The target was the quinol monooxygenase YgiN from Solirubrobacter, in a sequence that may represent one domain of the protein. The site comprised a helical stretch, the loop that follows it and part of a strand, together presenting aromatic, aliphatic, polar and charged side chains.

Target sequence: MAYDPPVPESVLAITRIHGLAGRRDELRALMQATERAVAQEAGCRTYRFAAMLDDPDEYVHVQEWADEAAWVAHQRSTAFRDYQQALFDLLARPSDMEVHRGATRSRPEPSGLPDPRALD

The binder was a nanobody (VHH) of 125 residues.

Starting sequence: QVQLVESGGGLVQAGGSLRLSCAASGRTSDIKIMGWFRQAPGKEREFVAAINLKFGTTYYADSVKGRFTISRDNAKNTVYLQMNSLKPEDTAVYYCAARDLGGPWTDDEDYYDYWGQGTQVTVSS

Residues are numbered sequentially along each chain, not by an antibody scheme. Each mutant was made from, and compared with, the best design at that point, called the parent. All structures and binding effects described here were computed, not measured.

## Mutant 1: L101I

L101I, in CDR3, was predicted to be beneficial. Like the leucine before it, Ile101 rested against the target's helical residues Arg81, Gln84 and Gln85. Nearby, binder Asp100 gained a hydrogen bond to target Gln85, while binder Pro104 lost contact with target Gln84. Isoleucine branches closer to the backbone than leucine and may have settled the loop more favorably against the helix. This mutant became the parent.

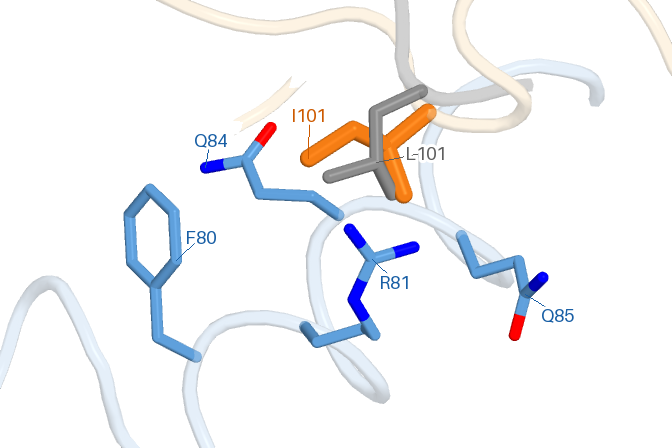
L101I is shown with the old side chain in gray, the new one in orange, and target Phe80, Arg81, Gln84 and Gln85 in blue. Throughout, dashed lines are the polar contacts of just the one model drawn; the discussion ignores those that don't recur across predictions.

## Mutant 2: G103Y

The calculation disfavored G103Y in CDR3. Gly103 had only grazed target Gln84, whereas the tyrosine lay against target Ser95. However, binder Asp108 lost its salt bridge to target Arg76, and binder Tyr111 lost its hydrogen bond to that arginine and its packing against target Phe80. Accommodating the ring probably displaced the rest of the loop.

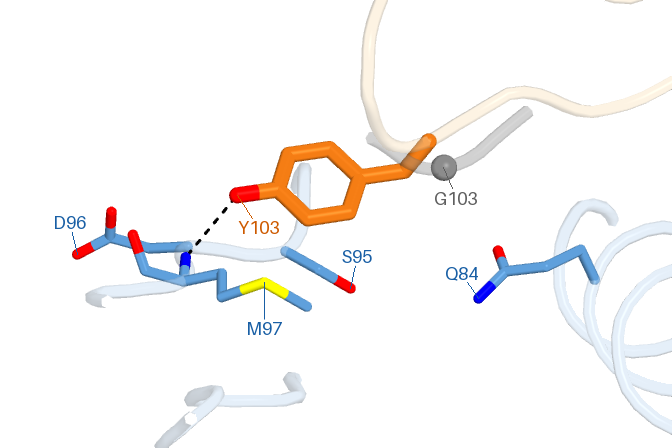
G103Y is shown with target Gln84, Ser95, Asp96 and Met97.

## Mutant 3: N52D

N52D, in CDR2, was expected to hurt. Asparagine and aspartate both sat against target Phe88, but binder Pro104 lost contact with target Phe80 in the mutant. Because the two side chains are nearly identical in shape, the cost may have come from placing a negative charge beside a nonpolar ring.

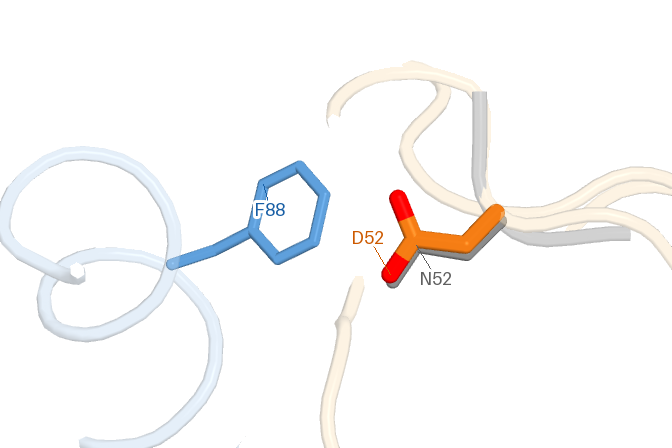
N52D is shown beside target Phe88.

## Mutant 4: Y111R

The predicted effect of Y111R, in CDR3, was negative. Tyr111 had formed hydrogen bonds to target Arg76 and the backbone of target Gln75, and had leaned on target Phe80. Arginine kept the backbone bond and added further contact with Gln75, but engaged neither Arg76 nor Phe80. A new hydrogen bond from the backbone of binder Gly103 to target Gln84 apparently did not compensate for these losses.

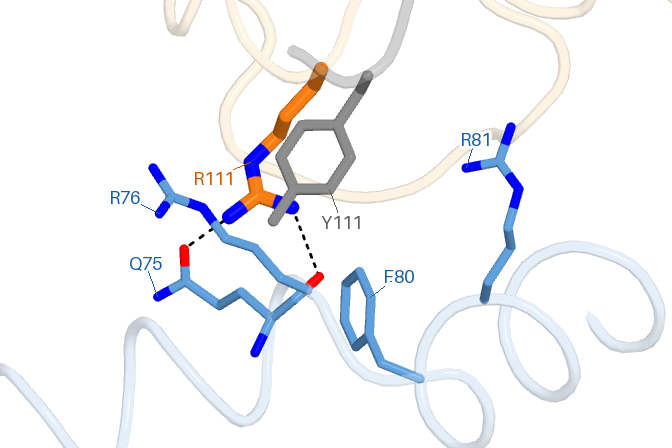
Y111R is shown with target Gln75, Arg76, Phe80 and Arg81.

## Mutant 5: D108I

D108I, in CDR3, was computed to be strongly unfavorable. The salt bridge from Asp108 to target Arg76 gave way to a marginal contact with target Gln75. Binder Tyr111 also lost its hydrogen bond to Arg76, and binder Ile101 and Pro104 no longer packed against target Gln84 and Phe80, respectively. These scattered losses suggest that the charge pair helped hold the whole loop in place.

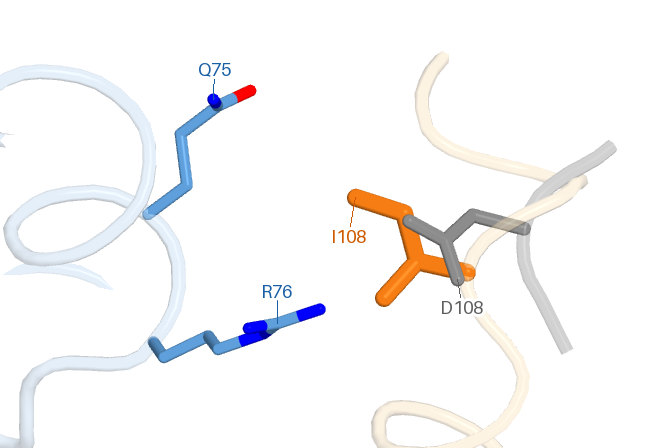
D108I is shown with target Gln75 and Arg76.

## Mutant 6: K54M

In CDR2, K54M was predicted to be highly deleterious. Lys54 had lain along target Phe88 and donated hydrogen bonds to the target backbone at Phe88 and Leu91. The mutant could not be placed reliably on the target, so its contacts were unknown. Methionine retains a long, flexible chain but lacks the amino group, which points to the backbone bonds as the likely loss.

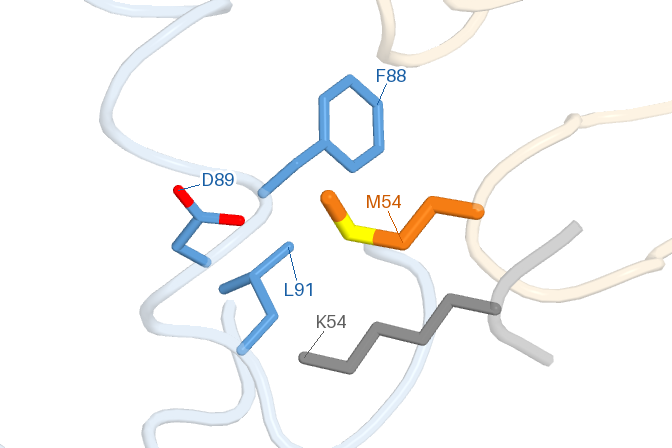
K54M is shown with target Phe88, Asp89 and Leu91.

## Mutant 7: I101V

I101V, in CDR3, was strongly disfavored by the calculation. Ile101 had spanned target Arg81, Gln84 and Gln85, but no dependable binding arrangement emerged with valine. Valine has the same branching and one carbon fewer, so reach along the helix probably mattered as well as shape.

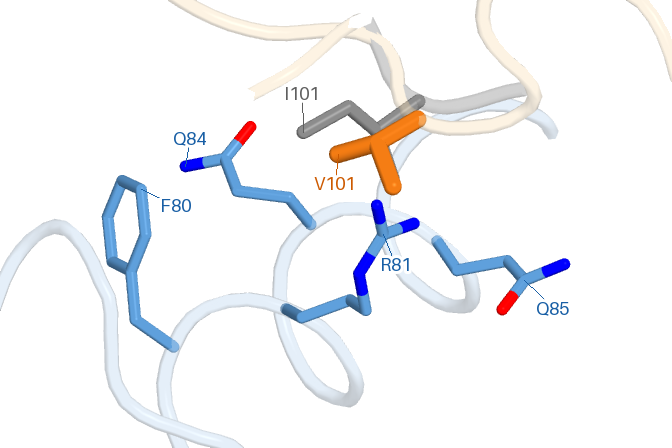
I101V is shown with target Phe80, Arg81, Gln84 and Gln85.

## Mutant 8: F55W

The CDR2 substitution F55W was computed to be unfavorable. Phe55 had covered the target loop at Leu91, Ala92, Arg93 and Pro94. Tryptophan kept these partners and also reached target Phe88, so lost contacts did not explain the result. The larger ring may have fitted the loop less comfortably.

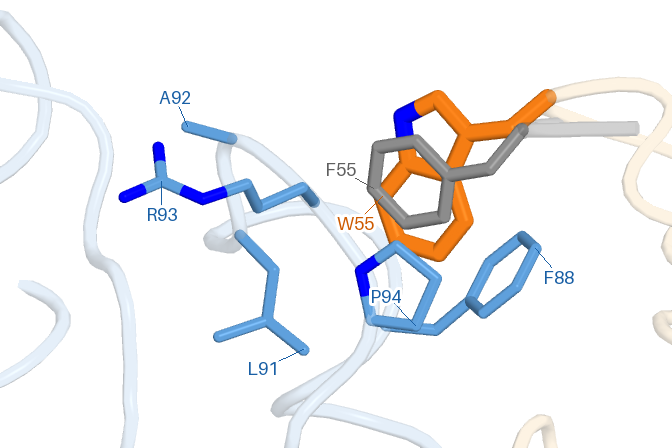
F55W is shown with target Phe88, Leu91, Ala92, Arg93 and Pro94.

## Mutant 9: F55L

F55L, at the same CDR2 position, was expected to hurt considerably. Whereas the parent's ring rested on the target loop from Leu91 to Pro94, the leucine mutant yielded no trustworthy complex. Hydrophobicity alone therefore seemed insufficient, and this loop may call for a flat surface about the size of a phenyl ring.

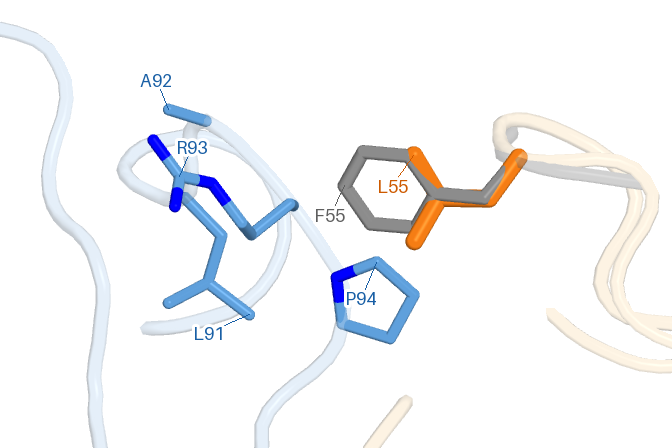
F55L is overlaid on the parent's pose, with target Leu91, Ala92, Arg93 and Pro94.

## Mutant 10: T57S

T57S, in CDR2, was predicted to be neutral. Threonine and serine each made only glancing contact with target Pro94, so the methyl group that distinguishes them appeared to contribute little. The parent was retained.

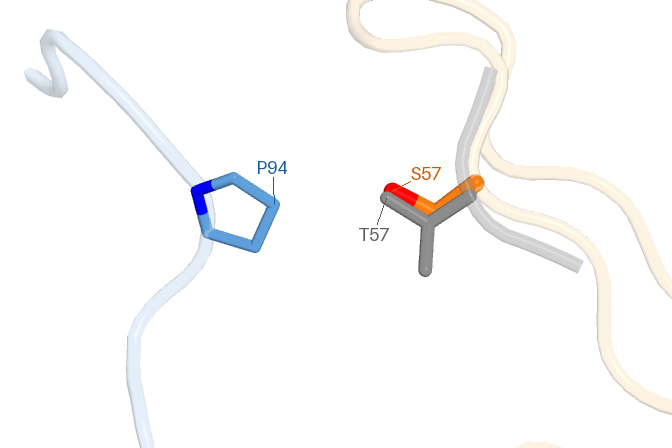
T57S is shown beside target Pro94.

## Mutant 11: D113I

The calculation favored D113I in CDR3. Asp113 had formed a salt bridge with target Arg81, which the isoleucine merely brushed, and no new contact accounted for the gain. One possibility is that the acid was dispensable because binder Asp100 could pair with the same arginine. The substitution was carried forward, making L101I+D113I the parent.

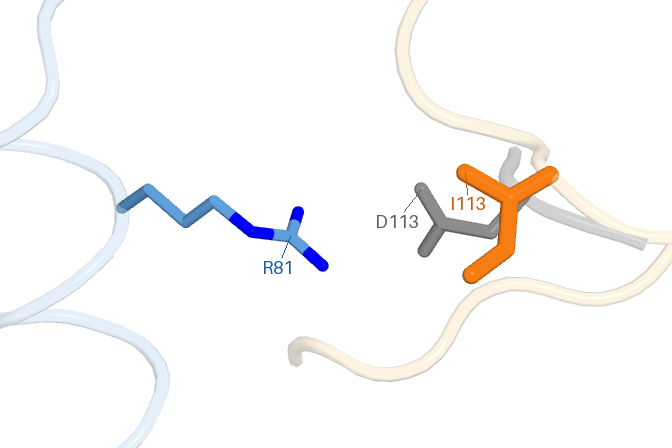
D113I is shown beside target Arg81.

## Mutant 12: G102L

G102L, in CDR3, had a large negative predicted effect. Gly102 had lightly touched target Gln84 and Phe88, and the leucine mutant could not be positioned with confidence. There may have been no room for a bulky side chain so near the helix, or the loop may have needed a backbone conformation that glycine adopts more easily.

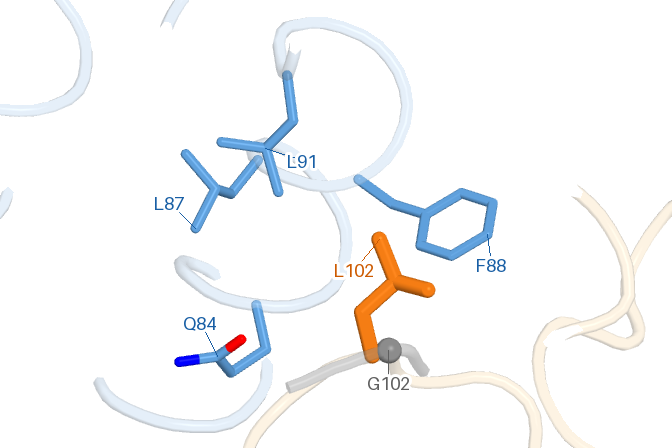
G102L is overlaid on the parent's pose, with target Gln84, Leu87, Phe88 and Leu91.

## Mutant 13: I31T

The CDR1 substitution I31T was computed to be neutral. Neither side chain made lasting contact with the target, which probably explains why a polar residue was tolerated. Binder Trp105 lost its packing against target Val99 without an evident penalty. The parent stayed unchanged.

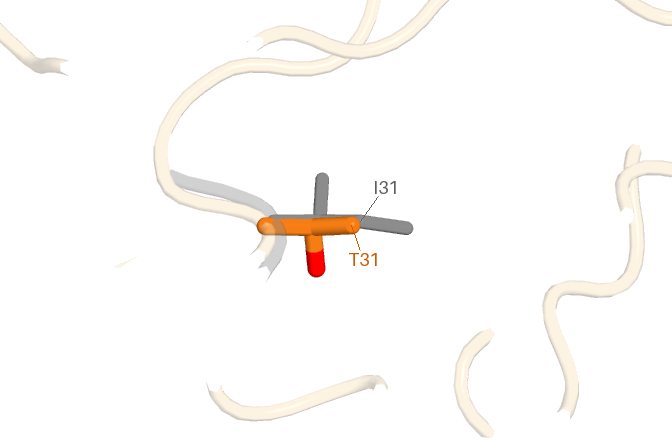
I31T is shown with no target residue close enough to be drawn.

## Mutant 14: D100E

D100E, in CDR3, was predicted to be markedly deleterious. Asp100 had formed a salt bridge with target Arg81, but glutamate, despite its identical charge, only skimmed target Gln85. Binder Trp105 lost its hydrogen bond to target Gln75 and its contact with target Val99 while gaining contact with target Phe80, and the backbone of binder Gly103 bonded to target Gln84. The extra methylene presumably misplaced the carboxylate and shifted the loop.

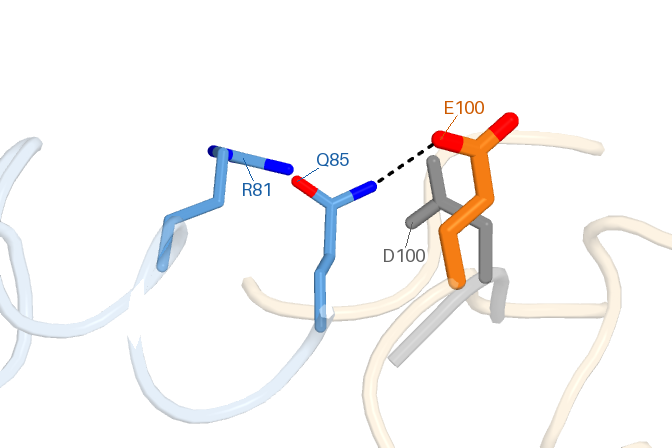
D100E is shown with target Arg81 and Gln85.

## Mutant 15: F55W

Repeated on the parent carrying Ile113, F55W was again disfavored by the calculation. Tryptophan preserved the packing of Phe55 along target Leu91 to Pro94, and this time added a hydrogen bond to the backbone of target Ala92. The contacts again left the penalty unexplained, showing that an added interaction need not improve a prediction.

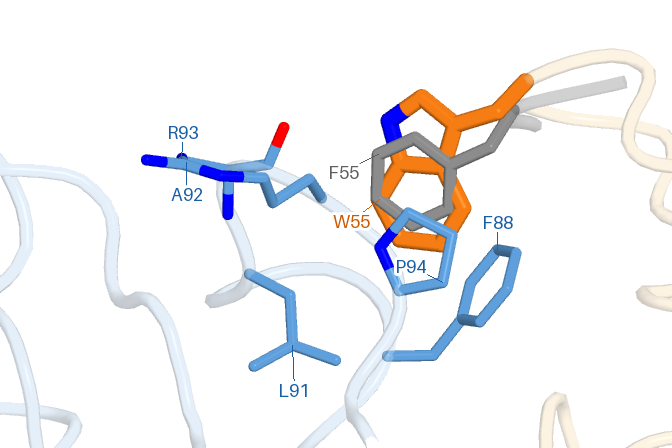
F55W is shown with target Phe88, Leu91, Ala92, Arg93 and Pro94.

## Mutant 16: I101V

On the parent carrying Ile113, I101V was once more computed to be very unfavorable. This time a complex could be modelled, in which valine kept contact with target Arg81 and Gln85 but lost the packing that isoleucine had made against target Gln84. This was consistent with valine being too short to fill the site.

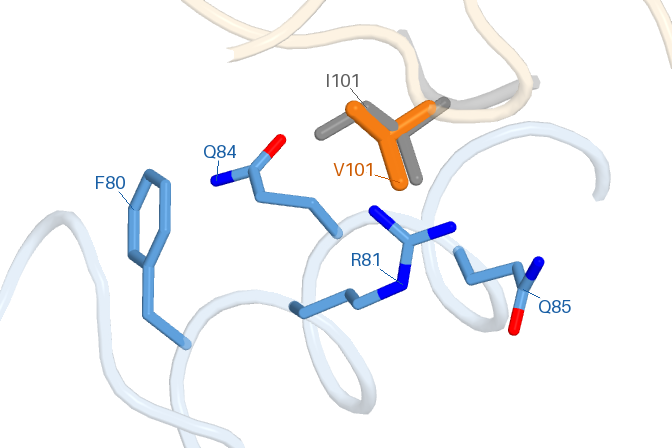
I101V is shown with target Phe80, Arg81, Gln84 and Gln85.

## Mutant 17: I101L

I101L, which restored the starting CDR3 residue, was expected to hurt substantially. Close packing against target Arg81, Gln84 and Gln85 became loose contact with those residues and target Phe80. Binder Asp108 and Tyr111 lost their bonds to target Arg76, and Tyr111 exchanged its hydrogen bond to the backbone of target Gln75 for one to the side chain. As leucine and isoleucine are isomers, the position of the branch probably influenced how the rest of CDR3 was seated.

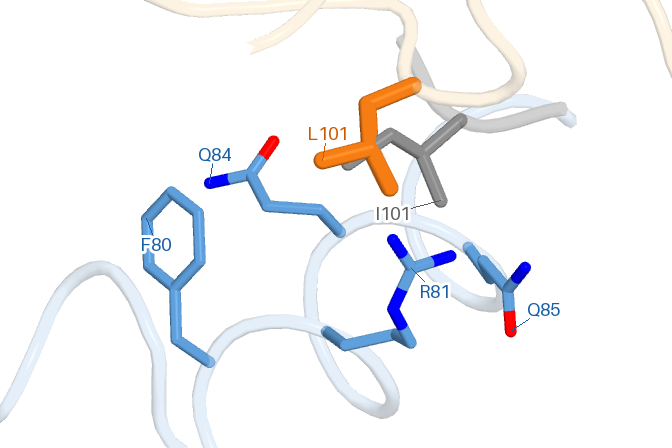
I101L is shown with target Phe80, Arg81, Gln84 and Gln85.

## Mutant 18: F55E

The predicted effect of F55E, in CDR2, was strongly negative. Phe55 had lain across target Leu91 to Pro94, and no credible placement was found for the glutamate mutant. Although this stretch includes target Arg93, it seemed to serve as a packing surface, on which a carboxylate could not replace the ring.

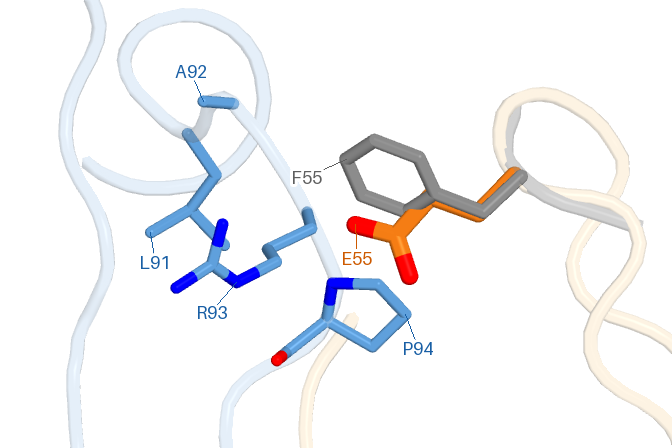
F55E is overlaid on the parent's pose, with target Leu91, Ala92, Arg93 and Pro94.

## Final design and target preferences

The best design overall was L101I+D113I. It was computed to be far more favorable than the starting nanobody, and its interface was predicted with moderate confidence.

Final sequence: QVQLVESGGGLVQAGGSLRLSCAASGRTSDIKIMGWFRQAPGKEREFVAAINLKFGTTYYADSVKGRFTISRDNAKNTVYLQMNSLKPEDTAVYYCAARDIGGPWTDDEDYYIYWGQGTQVTVSS

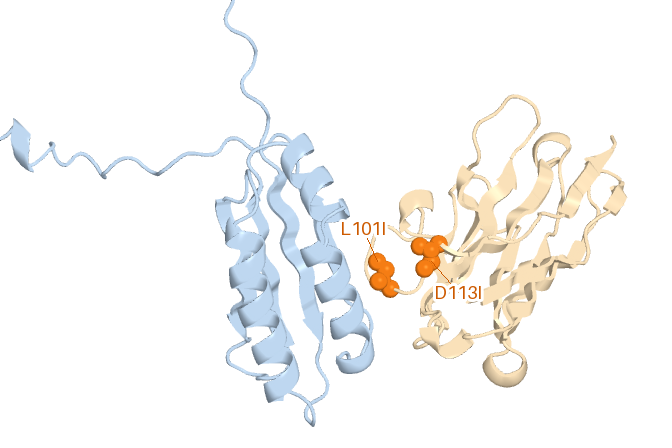
The final complex is shown with the target in pale blue, the binder in pale orange and the side chains introduced by L101I+D113I as orange spheres.

The predictions favored a binder that gripped the target's helical stretch with CDR3. Binder position 101 preferred isoleucine against target Arg81, Gln84 and Gln85, over both the shorter valine and the differently branched leucine. Tyrosine, offering both a ring and hydrogen bonding, suited binder position 111 better than arginine. Binder Pro104 contacted target Phe80 and Met97, and binder Trp105 contacted target Trp71, Gln75, Met97 and Val99, although neither position was varied.

Negative charge was favored where it was well placed. Binder Asp100 paired with target Arg81, and binder Asp108 and the untested Asp110 paired with target Arg76. At binder position 113, however, isoleucine was preferred to a salt-bridging aspartate.

Around target Phe88 and the following loop, the predictions favored binder Lys54 for hydrogen bonding to the backbone, Phe55 for a flat ring of moderate size, and an uncharged asparagine at position 52. Binder Lys32, which was not varied, also rested on that target ring. The peripheral binder positions 31 and 57 tolerated the substitutions tried.

On these predictions, the changes to avoid in the binder are bulky replacements for Gly102 or Gly103, acids at positions 52 or 55, a larger ring or an aliphatic chain at 55, removal of the amino group at 54, lengthening of Asp100 and loss of the charge at Asp108.